# Designing a helical minibinder for ADP-ribosylation factor

This site on ADP-ribosylation factor mixes aromatic and aliphatic side chains with charges of both signs. A binder has to cover the oily groups while leaving the charged ones either a partner or access to water.

Target sequence: MGLSFAKLFSRLFAKKEMRILMVGLDAAGKTTILYKLKLGEIVTTIPTIGFNVETVEYKNISFTVWDVGGQDKIRPLWRHYFQNTQGLIFVVDSNDRDRVVEARDELHRMLNEDELRDAVLLVFANKQDLPNAMNAAEITDKLGLHSLRQRHWYIQSTCATSGEGLYEGLDWLSNNIASKA

Starting binder, 75 residues: SRAAMLARIQEMLEDSRELLRQSPPEDDAEIHRFSLTLVGMALRENGVAPDSAEYQRIYSRFRASLEQVIEEARQ

Structure prediction before any mutation:
């Protein structure tokens, strides 16, 4: 469908400055998704000691992307991106059974942050085009999503390279950010 | 508020100390980009224009403090 992704976020433009974080392990497909949104120029930091952040700013919304995992010395800096975060997109490689437990642990560690208490959670179960990929139900189980108390969450199967699933997931995200006070 | 913004910027500096001690930036461009990533975010969220004197003053103060942290780590 030729719908604009920018239009999906139009209900949020009257609100105060906000951030949508998109995180996940390296190689999960986050950068591909960010490029598909076509929201504007992506500003990338030059790698400064393992903290690579990609940001696009559109209206009052900052879309910010980074890799989780493996870099304990940069974690104190993450909390400065949690303020004003209304949506958290967690991207998981559905074909990577070897790292799904690491992904779960990083997700839950991040969800324990007080500043993210009110953020809605969208999980992109990415790489569903691969024949051995775990389906959404399996990813839900392996990430422990049913154990999340009082967290508004949704899981969407995606193929970032084709764009399949992105519209549906982001539509859910924008509506559920807007419906919260 | 400006006071909350400045407190956050000071926290950013403190949170950066261990990273910079272990892996200090090698050149001015890395220091600049690191500083913009953090201070620029706080200033933007508080409506401070990038071409304002306030922006330049706060950026310069943060940058000088960051350079001192890097220098101390080399001793």
């Amino acid at each position: 469908m030729g719908l604009s992704f920018a239009k999906l976020f139009s209900r949020l433009f009257a609100k105060k400055e906000m951030r949508i974080l998109m995180v996940g392990l390296d190689a999960a497909g986050k950068t591909t998704i960010l490029y598909k949104l076509k929201l504007g120029e992506i500003v990338t930091t030059i790698p400064t000691i393992g903290f690579n952040v990609e940001t696009v700013e559109y209206k009052n919304i900052s879309f910010t992307v980074w890799d989780v995992g493996g870099q304990d010395k940069i974690r104190p800096l993450w909390r400065h991106y949690f303020q004003n975060t209304q949506g958290l997109i967690f991207v998981v490689d559905s074909n990577d059974r070897d790292r799904v437990v690491e992904a779960r642990d990083e997700l839950h560690r991040m969800l324990n942050e007080d500043e993210l208490r009110d953020a809605v959670l969208l999980v992109f179960a990415n790489k569903q085009d691969l024949p051995n990929a775990m389906n959404a139900a399996e990813i839900t189980d392996k990430l422990g999503l049913h154990s999340l108390r009082q967290r508004h969450w949704y899981i969407q199967s995606t193929c970032a390279t084709s764009g399949e699933g992105l519209y549906e997931g982001l539509d859910w995200l924008s509506n559920n950010i807007a419906s919260k006070a | 508020s400006r006071a909350a913004m400045l407190a956050r910027i000071q926290e950013m500096l403190e949170d950066s100390r261990e990273l910079l001690r272990q892996s200090p930036p090698e050149d001015d461009a890395e220091i600049h980009r690191f500083s913009l990533t953090l201070v620029g975010m706080a200033l933007r969220e508080n409506g401070v224009a990038p071409d304002s004197a306030e922006y330049q003053r706060i950026y310069s103060r943060f940058r000088a403090s960051l350079e001192q942290v890097i220098e101390e780590a080399r001793q």

Every structure here is modelled, and every verdict on binding is a prediction drawn from it, not a measurement. Each candidate makes substitutions in the best binder so far, called the parent, and is compared with it.

1. Arg44→Asn changes a helix 2 residue that forms salt bridges with target Glu17 and Glu57. The prediction is a worse binder. Asn44 only grazes target Glu57, probably because it lacks arginine's reach and charge.

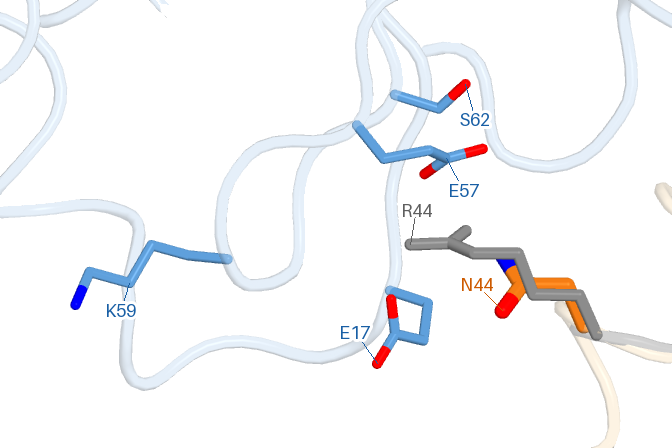
Arg44→Asn near target Glu17 and Glu57, with the old side chain gray, the new one orange and target residues blue. Only one of the repeated predictions is pictured each time, with dashes for its possible hydrogen bonds; the description keeps to bonds found in a majority of the models.

2. Arg8→Thr, Met41→Ile and Glu45→Gln come together. Arg8 hydrogen-bonds to the backbone of target His80, Met41 rests on target Arg19, His80 and Tyr81, and Glu45 pairs with target Arg19 and Asn84. The bottom line is much poorer predicted binding. No reliable docking emerges, so the blame cannot be divided.

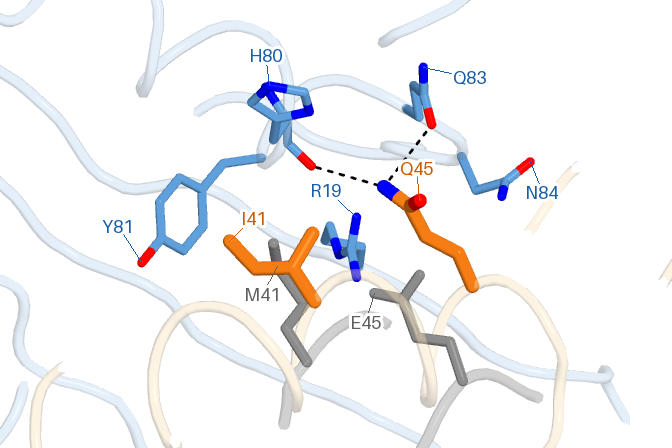
Met41→Ile and Glu45→Gln near target Arg19, His80, Tyr81 and Asn84.

3. Leu19→Ile, Thr37→Ile and Met41→Ala alter both contact helices. Leu19 lies against target Lys73 and Ile74, Thr37 against target Thr45, and Met41 against target Arg19, His80 and Tyr81. The computed call is greatly weakened binding, and the binder's placement becomes uncertain. Losing Met41 is a suspect shared with candidate 2, but neither isolates it.

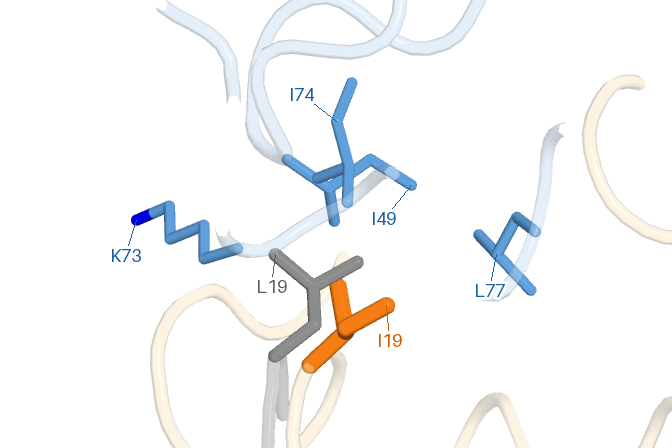
Leu19→Ile near target Lys73, Ile74 and Leu77.

4. Asp15→Ser replaces a helix 1 carboxylate that forms a salt bridge with target Arg79 and a hydrogen bond with target His80. Against the parent, the predicted outcome is a large loss. The binder finds no convincing position, suggesting that Asp15 is an anchor that short, neutral serine cannot replace.

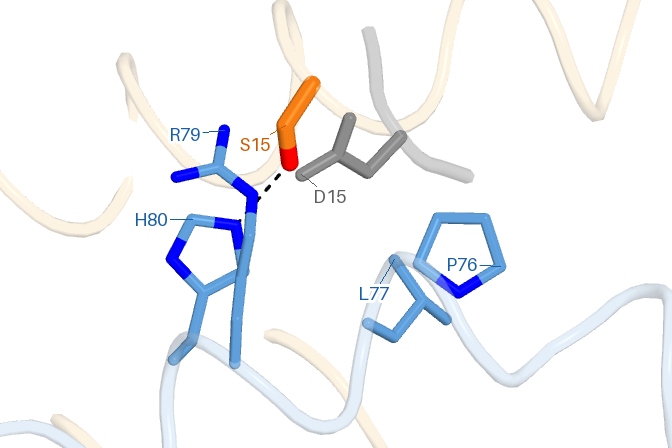
Asp15→Ser near target Pro76, Arg79 and His80.

5. Asp15→Trp changes the same residue, joined by Glu30→Trp and Phe34→Met in helix 2. Glu30 brushes target Thr48, and Phe34 leans on target Leu77. Should these substitutions be made, recognition is expected to deteriorate sharply. There is no dependable interface to inspect, though candidate 4 suggests that removing Asp15 could be enough.

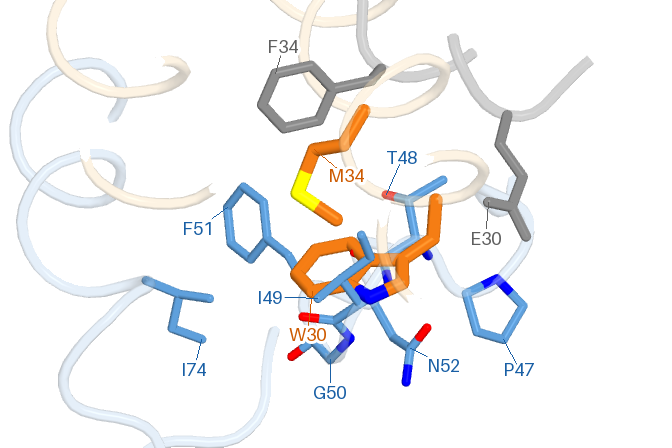
Glu30→Trp and Phe34→Met, overlaid on the parent's pose, near target Thr48, Phe51 and Ile74.

6. Thr37→Tyr puts an aromatic ring where helix 2 meets target Thr45. The model suggests this may make the binder more potent, and the candidate becomes the parent. The binder shifts, with Tyr37 against target Val53 and Tyr81, while Leu19 moves from target Lys73 and Ile74 to Pro76 and Leu77. The ring probably covers hydrophobic surface beyond threonine's reach.

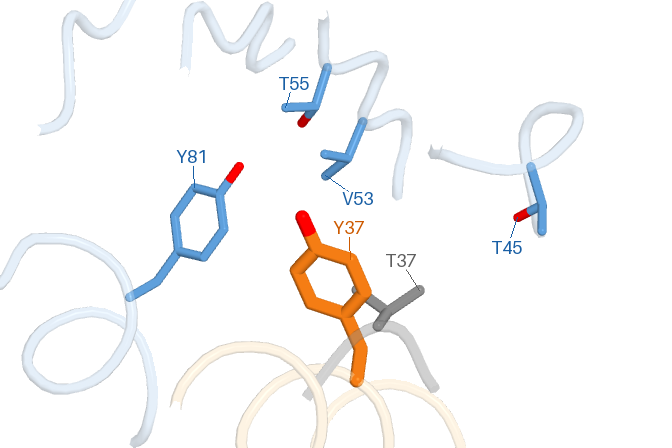
Thr37→Tyr with target Thr45, Val53, Thr55 and Tyr81.

7. Leu38→Met changes a helix 2 residue seated on target His80 and Tyr81. This is probably a worse binder, by the prediction. Met38 keeps target His80 but trades Tyr81 for Leu77, perhaps a poorer fit among this parent's side chains.

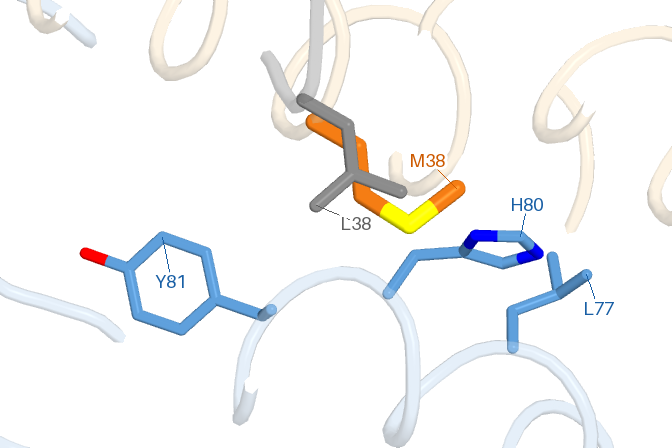
Leu38→Met beside target Leu77, His80 and Tyr81.

8. Leu19→Tyr comes with Ile31→Asn. Leu19 contacts target Pro76 and Leu77, while Ile31 skims target Ile74 and Leu77. The upshot is far poorer computed binding. Tyr19 adds packing on target Lys73 and Ile74 and a hydrogen bond to that lysine's backbone, while binder Glu30 stops packing against the lysine. Polar Asn31 may be costly beside oily surface, but the contacts do not explain so large a drop.

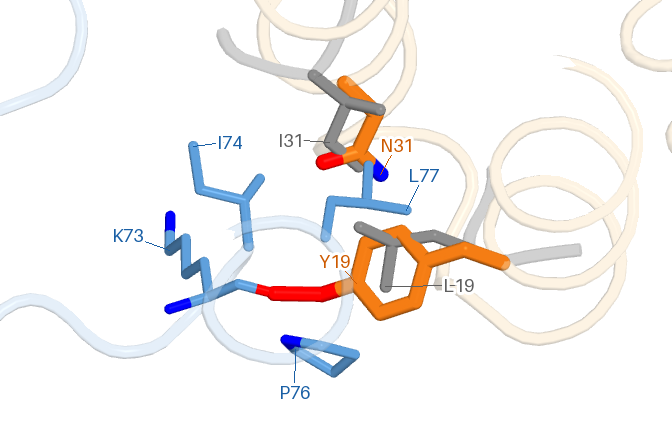
Leu19→Tyr and Ile31→Asn near target Lys73, Ile74, Pro76 and Leu77.

9. Glu30→Asp and Leu38→Ala shorten side chains in helix 2. Glu30 forms a salt bridge with target Lys73 and touches Ile74, and Leu38 covers target His80 and Tyr81. The predicted call is weaker binding than the parent's. Asp30 keeps the bridge but loses target Ile74, and Ala38 scarcely reaches target His80, so lost packing is the likely cause.

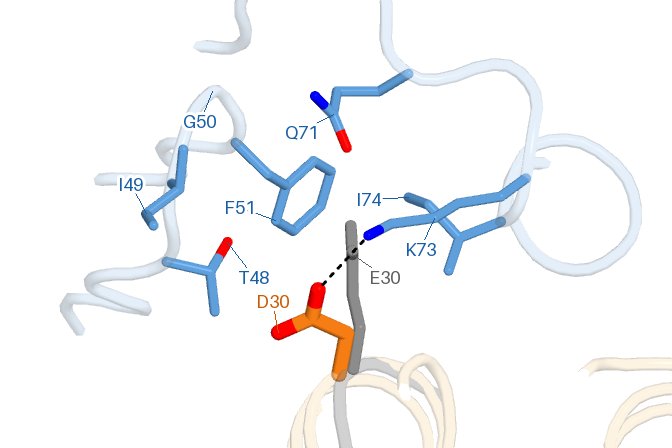
Glu30→Asp near target Lys73 and Ile74.

10. Asp15→Glu and Leu19→Met lengthen side chains in helix 1. Asp15 engages target Arg79 and His80, and Leu19 meets target Pro76 and Leu77. The modelled outcome is a heavy loss, with no trustworthy binding geometry. Position 15 may need exact length as well as charge, although Met19 could also be responsible.

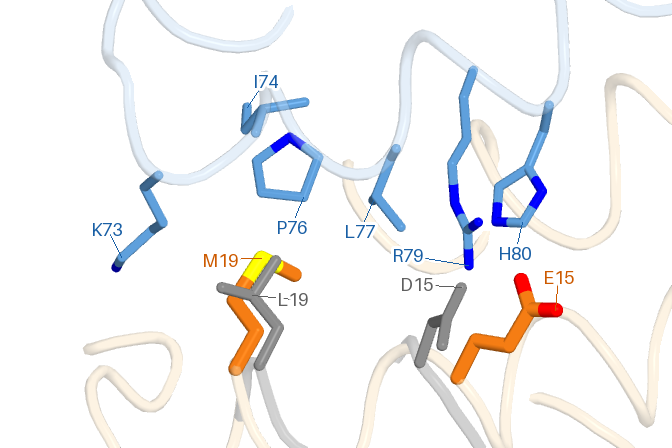
Asp15→Glu and Leu19→Met near target Pro76, Leu77, Arg79 and His80.

11. Met12→Tyr and Ser16→Phe add rings to helix 1, where Met12 rests on target His80 and Ser16 just reaches target Leu77. With both made, recognition is predicted to fall off steeply. The model cannot place the binder with confidence, possibly because the rings crowd this face.

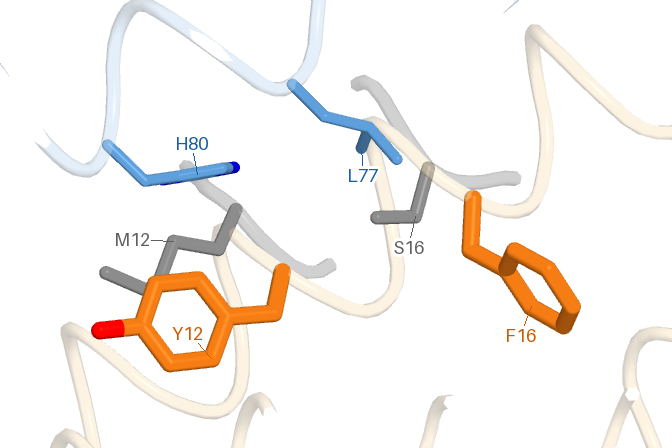
Met12→Tyr and Ser16→Phe beside target Leu77 and His80.

12. Phe34→Trp enlarges a ring nestled among target Phe51, Trp66, Ile74, Leu77 and Tyr81. As computed, this may leave the binder far less potent. The pose shifts, and Trp34 lies on target Ile49 and Leu77, away from the aromatic cluster. The larger ring apparently fails to seat with its present neighbours.

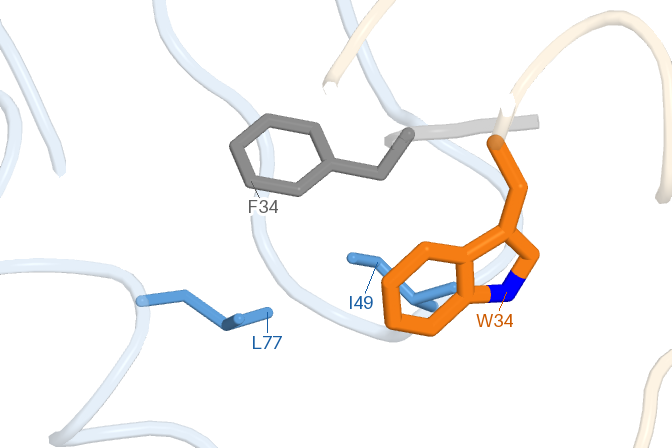
Phe34→Trp near target Ile49 and Leu77, with the parent overlaid on the candidate's pose.

13. Glu11→Ala and Asp27→Gly replace acids that form salt bridges with target Arg79 and Lys73, respectively. The prediction marks this as probably neutral. Both bridges disappear, and binder Glu30 gains contact with target Ile49. The bridges may be dispensable because binder Asp15 and Glu30 pair with the same target charges.

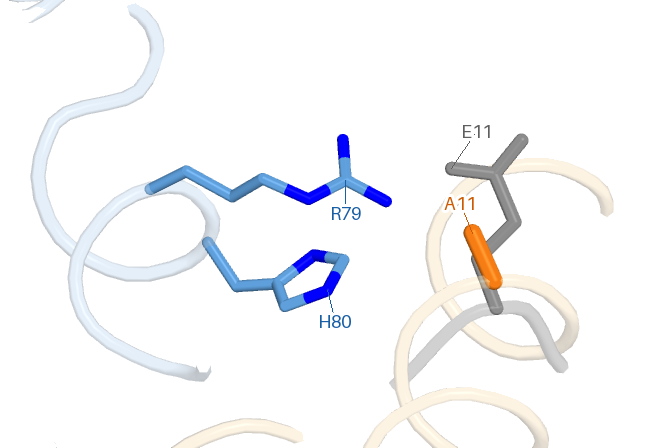
Glu11→Ala near target Arg79 and His80.

14. His32→Leu, Phe34→Trp and Leu38→Met all fall in helix 2. His32 has no lasting target contact, Phe34 occupies the aromatic cluster, and Leu38 sits on target His80 and Tyr81. The bottom line is improved predicted binding, and all three pass into the new parent. Trp34 now fits among target Phe51, Val53, Trp66, Ile74, Trp78 and Tyr81, while Met38 spans target Leu77, His80 and Tyr81. Each also makes a backbone hydrogen bond to that tyrosine. Since each fares worse alone, they may accommodate one another, or Leu32 may help indirectly.

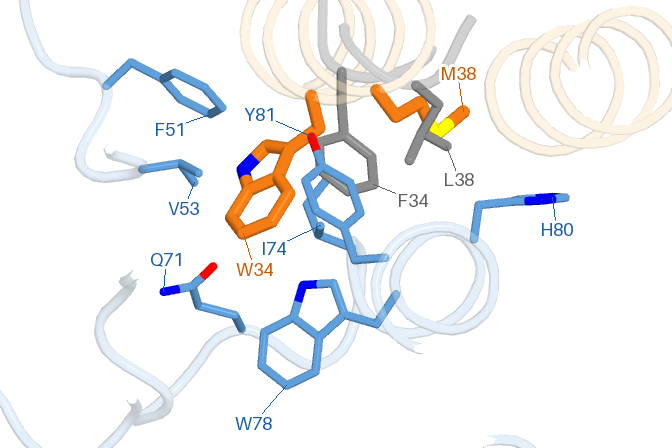
Phe34→Trp and Leu38→Met among target Phe51, Val53, Trp78, His80 and Tyr81.

15. Leu19→Tyr and Glu30→Phe replace residues touching target Leu77 and Ile74, respectively. The modelled call is severely weakened binding. The binder moves, with Tyr19 on target Lys73 and Ile74 and Phe30 on target Ile49 and Phe51. Binder Trp34 loses target Ile74, so the new rings may draw the helices away from a better fit.

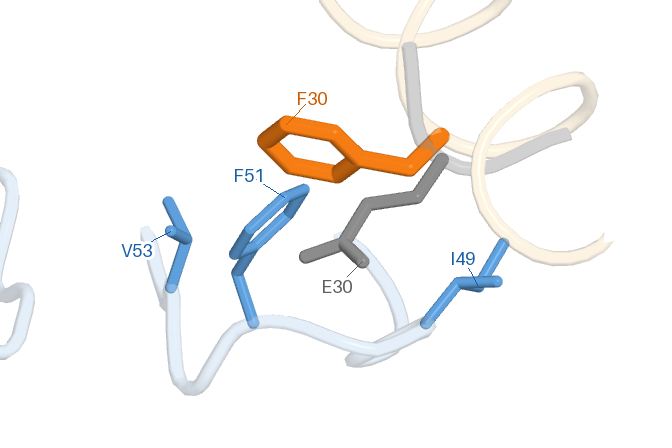
Glu30→Phe near target Ile49, Phe51 and Val53, with the parent overlaid on the candidate's pose.

16. Ile31→Phe is paired with Tyr59→Phe in helix 3. Ile31 lightly touches target Ile74 and Leu77, and Tyr59 meets target Ile46. Relative to the parent, the expected outcome is a large loss. In a shifted pose, Phe31 presses on target Lys73, Ile74 and Leu77, and Phe59 on target Thr48 and Ile49. Binder Asp27 and Glu30 lose contacts, perhaps because Phe31 acts as a wedge.

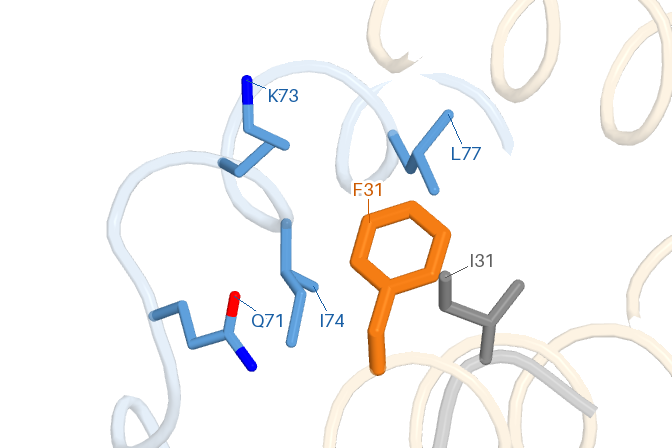
Ile31→Phe beside target Lys73, Ile74 and Leu77.

17. Asp28→Phe changes a helix 2 residue with no persistent target contact. Should it be made, predicted recognition declines. Phe28 also stays clear of the target, yet binder Glu30, Trp34 and Tyr37 lose target Ile74, Trp78 and Phe51, respectively. Helix 1 gains some contacts, and the effect appears indirect.

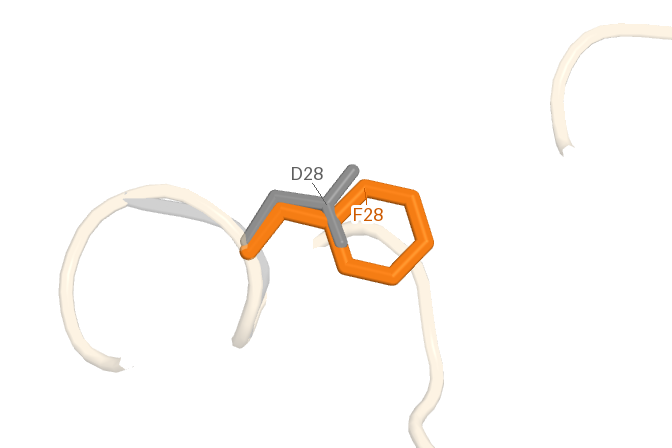
Asp28→Phe, with the parent overlaid on the candidate's pose and no target residue close enough to draw.

18. Asp28→Phe returns with Val39→Pro, at another helix 2 position without steady target contact. The prediction is that the pair may make the binder more potent, and both are kept. Neither new residue engages the target, but binder Arg8 packs against target Gln83 and binder Glu11 regains target Arg79. Binder Tyr37 hydrogen-bonds to target Glu57 instead of Thr55 and leaves target Phe51 and Val53. Comparison with candidate 17 points to the proline, at least alongside Phe28. It may bend the helix, though the contacts do not establish this.

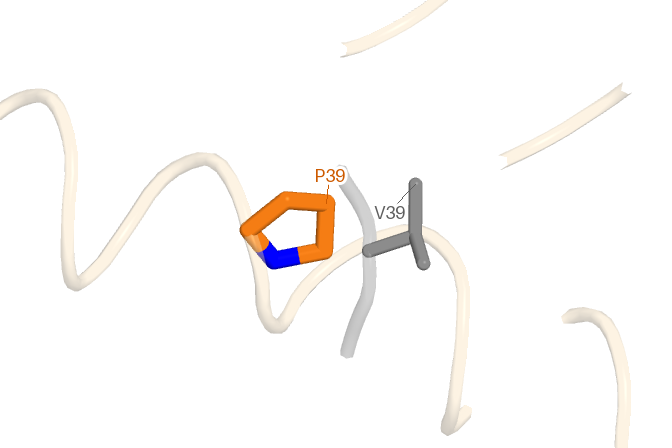
Val39→Pro, with no target residue close enough to draw.

Candidate 18 is the best design overall and is predicted to bind far better than the start. It carries Asp28→Phe, His32→Leu, Phe34→Trp, Thr37→Tyr, Leu38→Met and Val39→Pro.

Final sequence: SRAAMLARIQEMLEDSRELLRQSPPEDFAEILRWSLYMPGMALRENGVAPDSAEYQRIYSRFRASLEQVIEEARQ

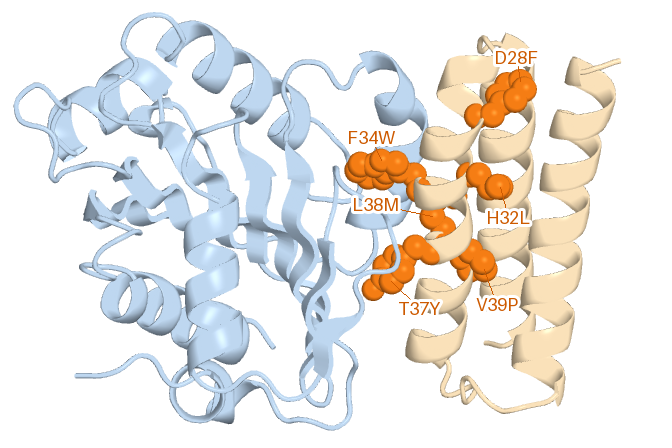
The final complex, with the target pale blue, the binder pale orange and side chains that differ from the start as orange spheres.

The predictions favor a hydrophobic face on helix 2 gathered around target Tyr81. Binder Tyr37 and Met41 lie against that ring, along with Trp34 and Met38, which are favored as a set with Leu32 but not singly. Around this core, they favor an aspartate at binder position 15 for target Arg79 and His80, and a long positive side chain at position 44 for target Glu17 and Glu57. The binder's acids at 11 and 27 look optional where tested.

They disfavor replacing binder Asp15 or Arg44, as well as combinations that shrink positions 38 or 41 or put rings at 12, 16, 19, 30 or 31. On this target, added bulk seems to pay only when the rest of the interface can stay well seated.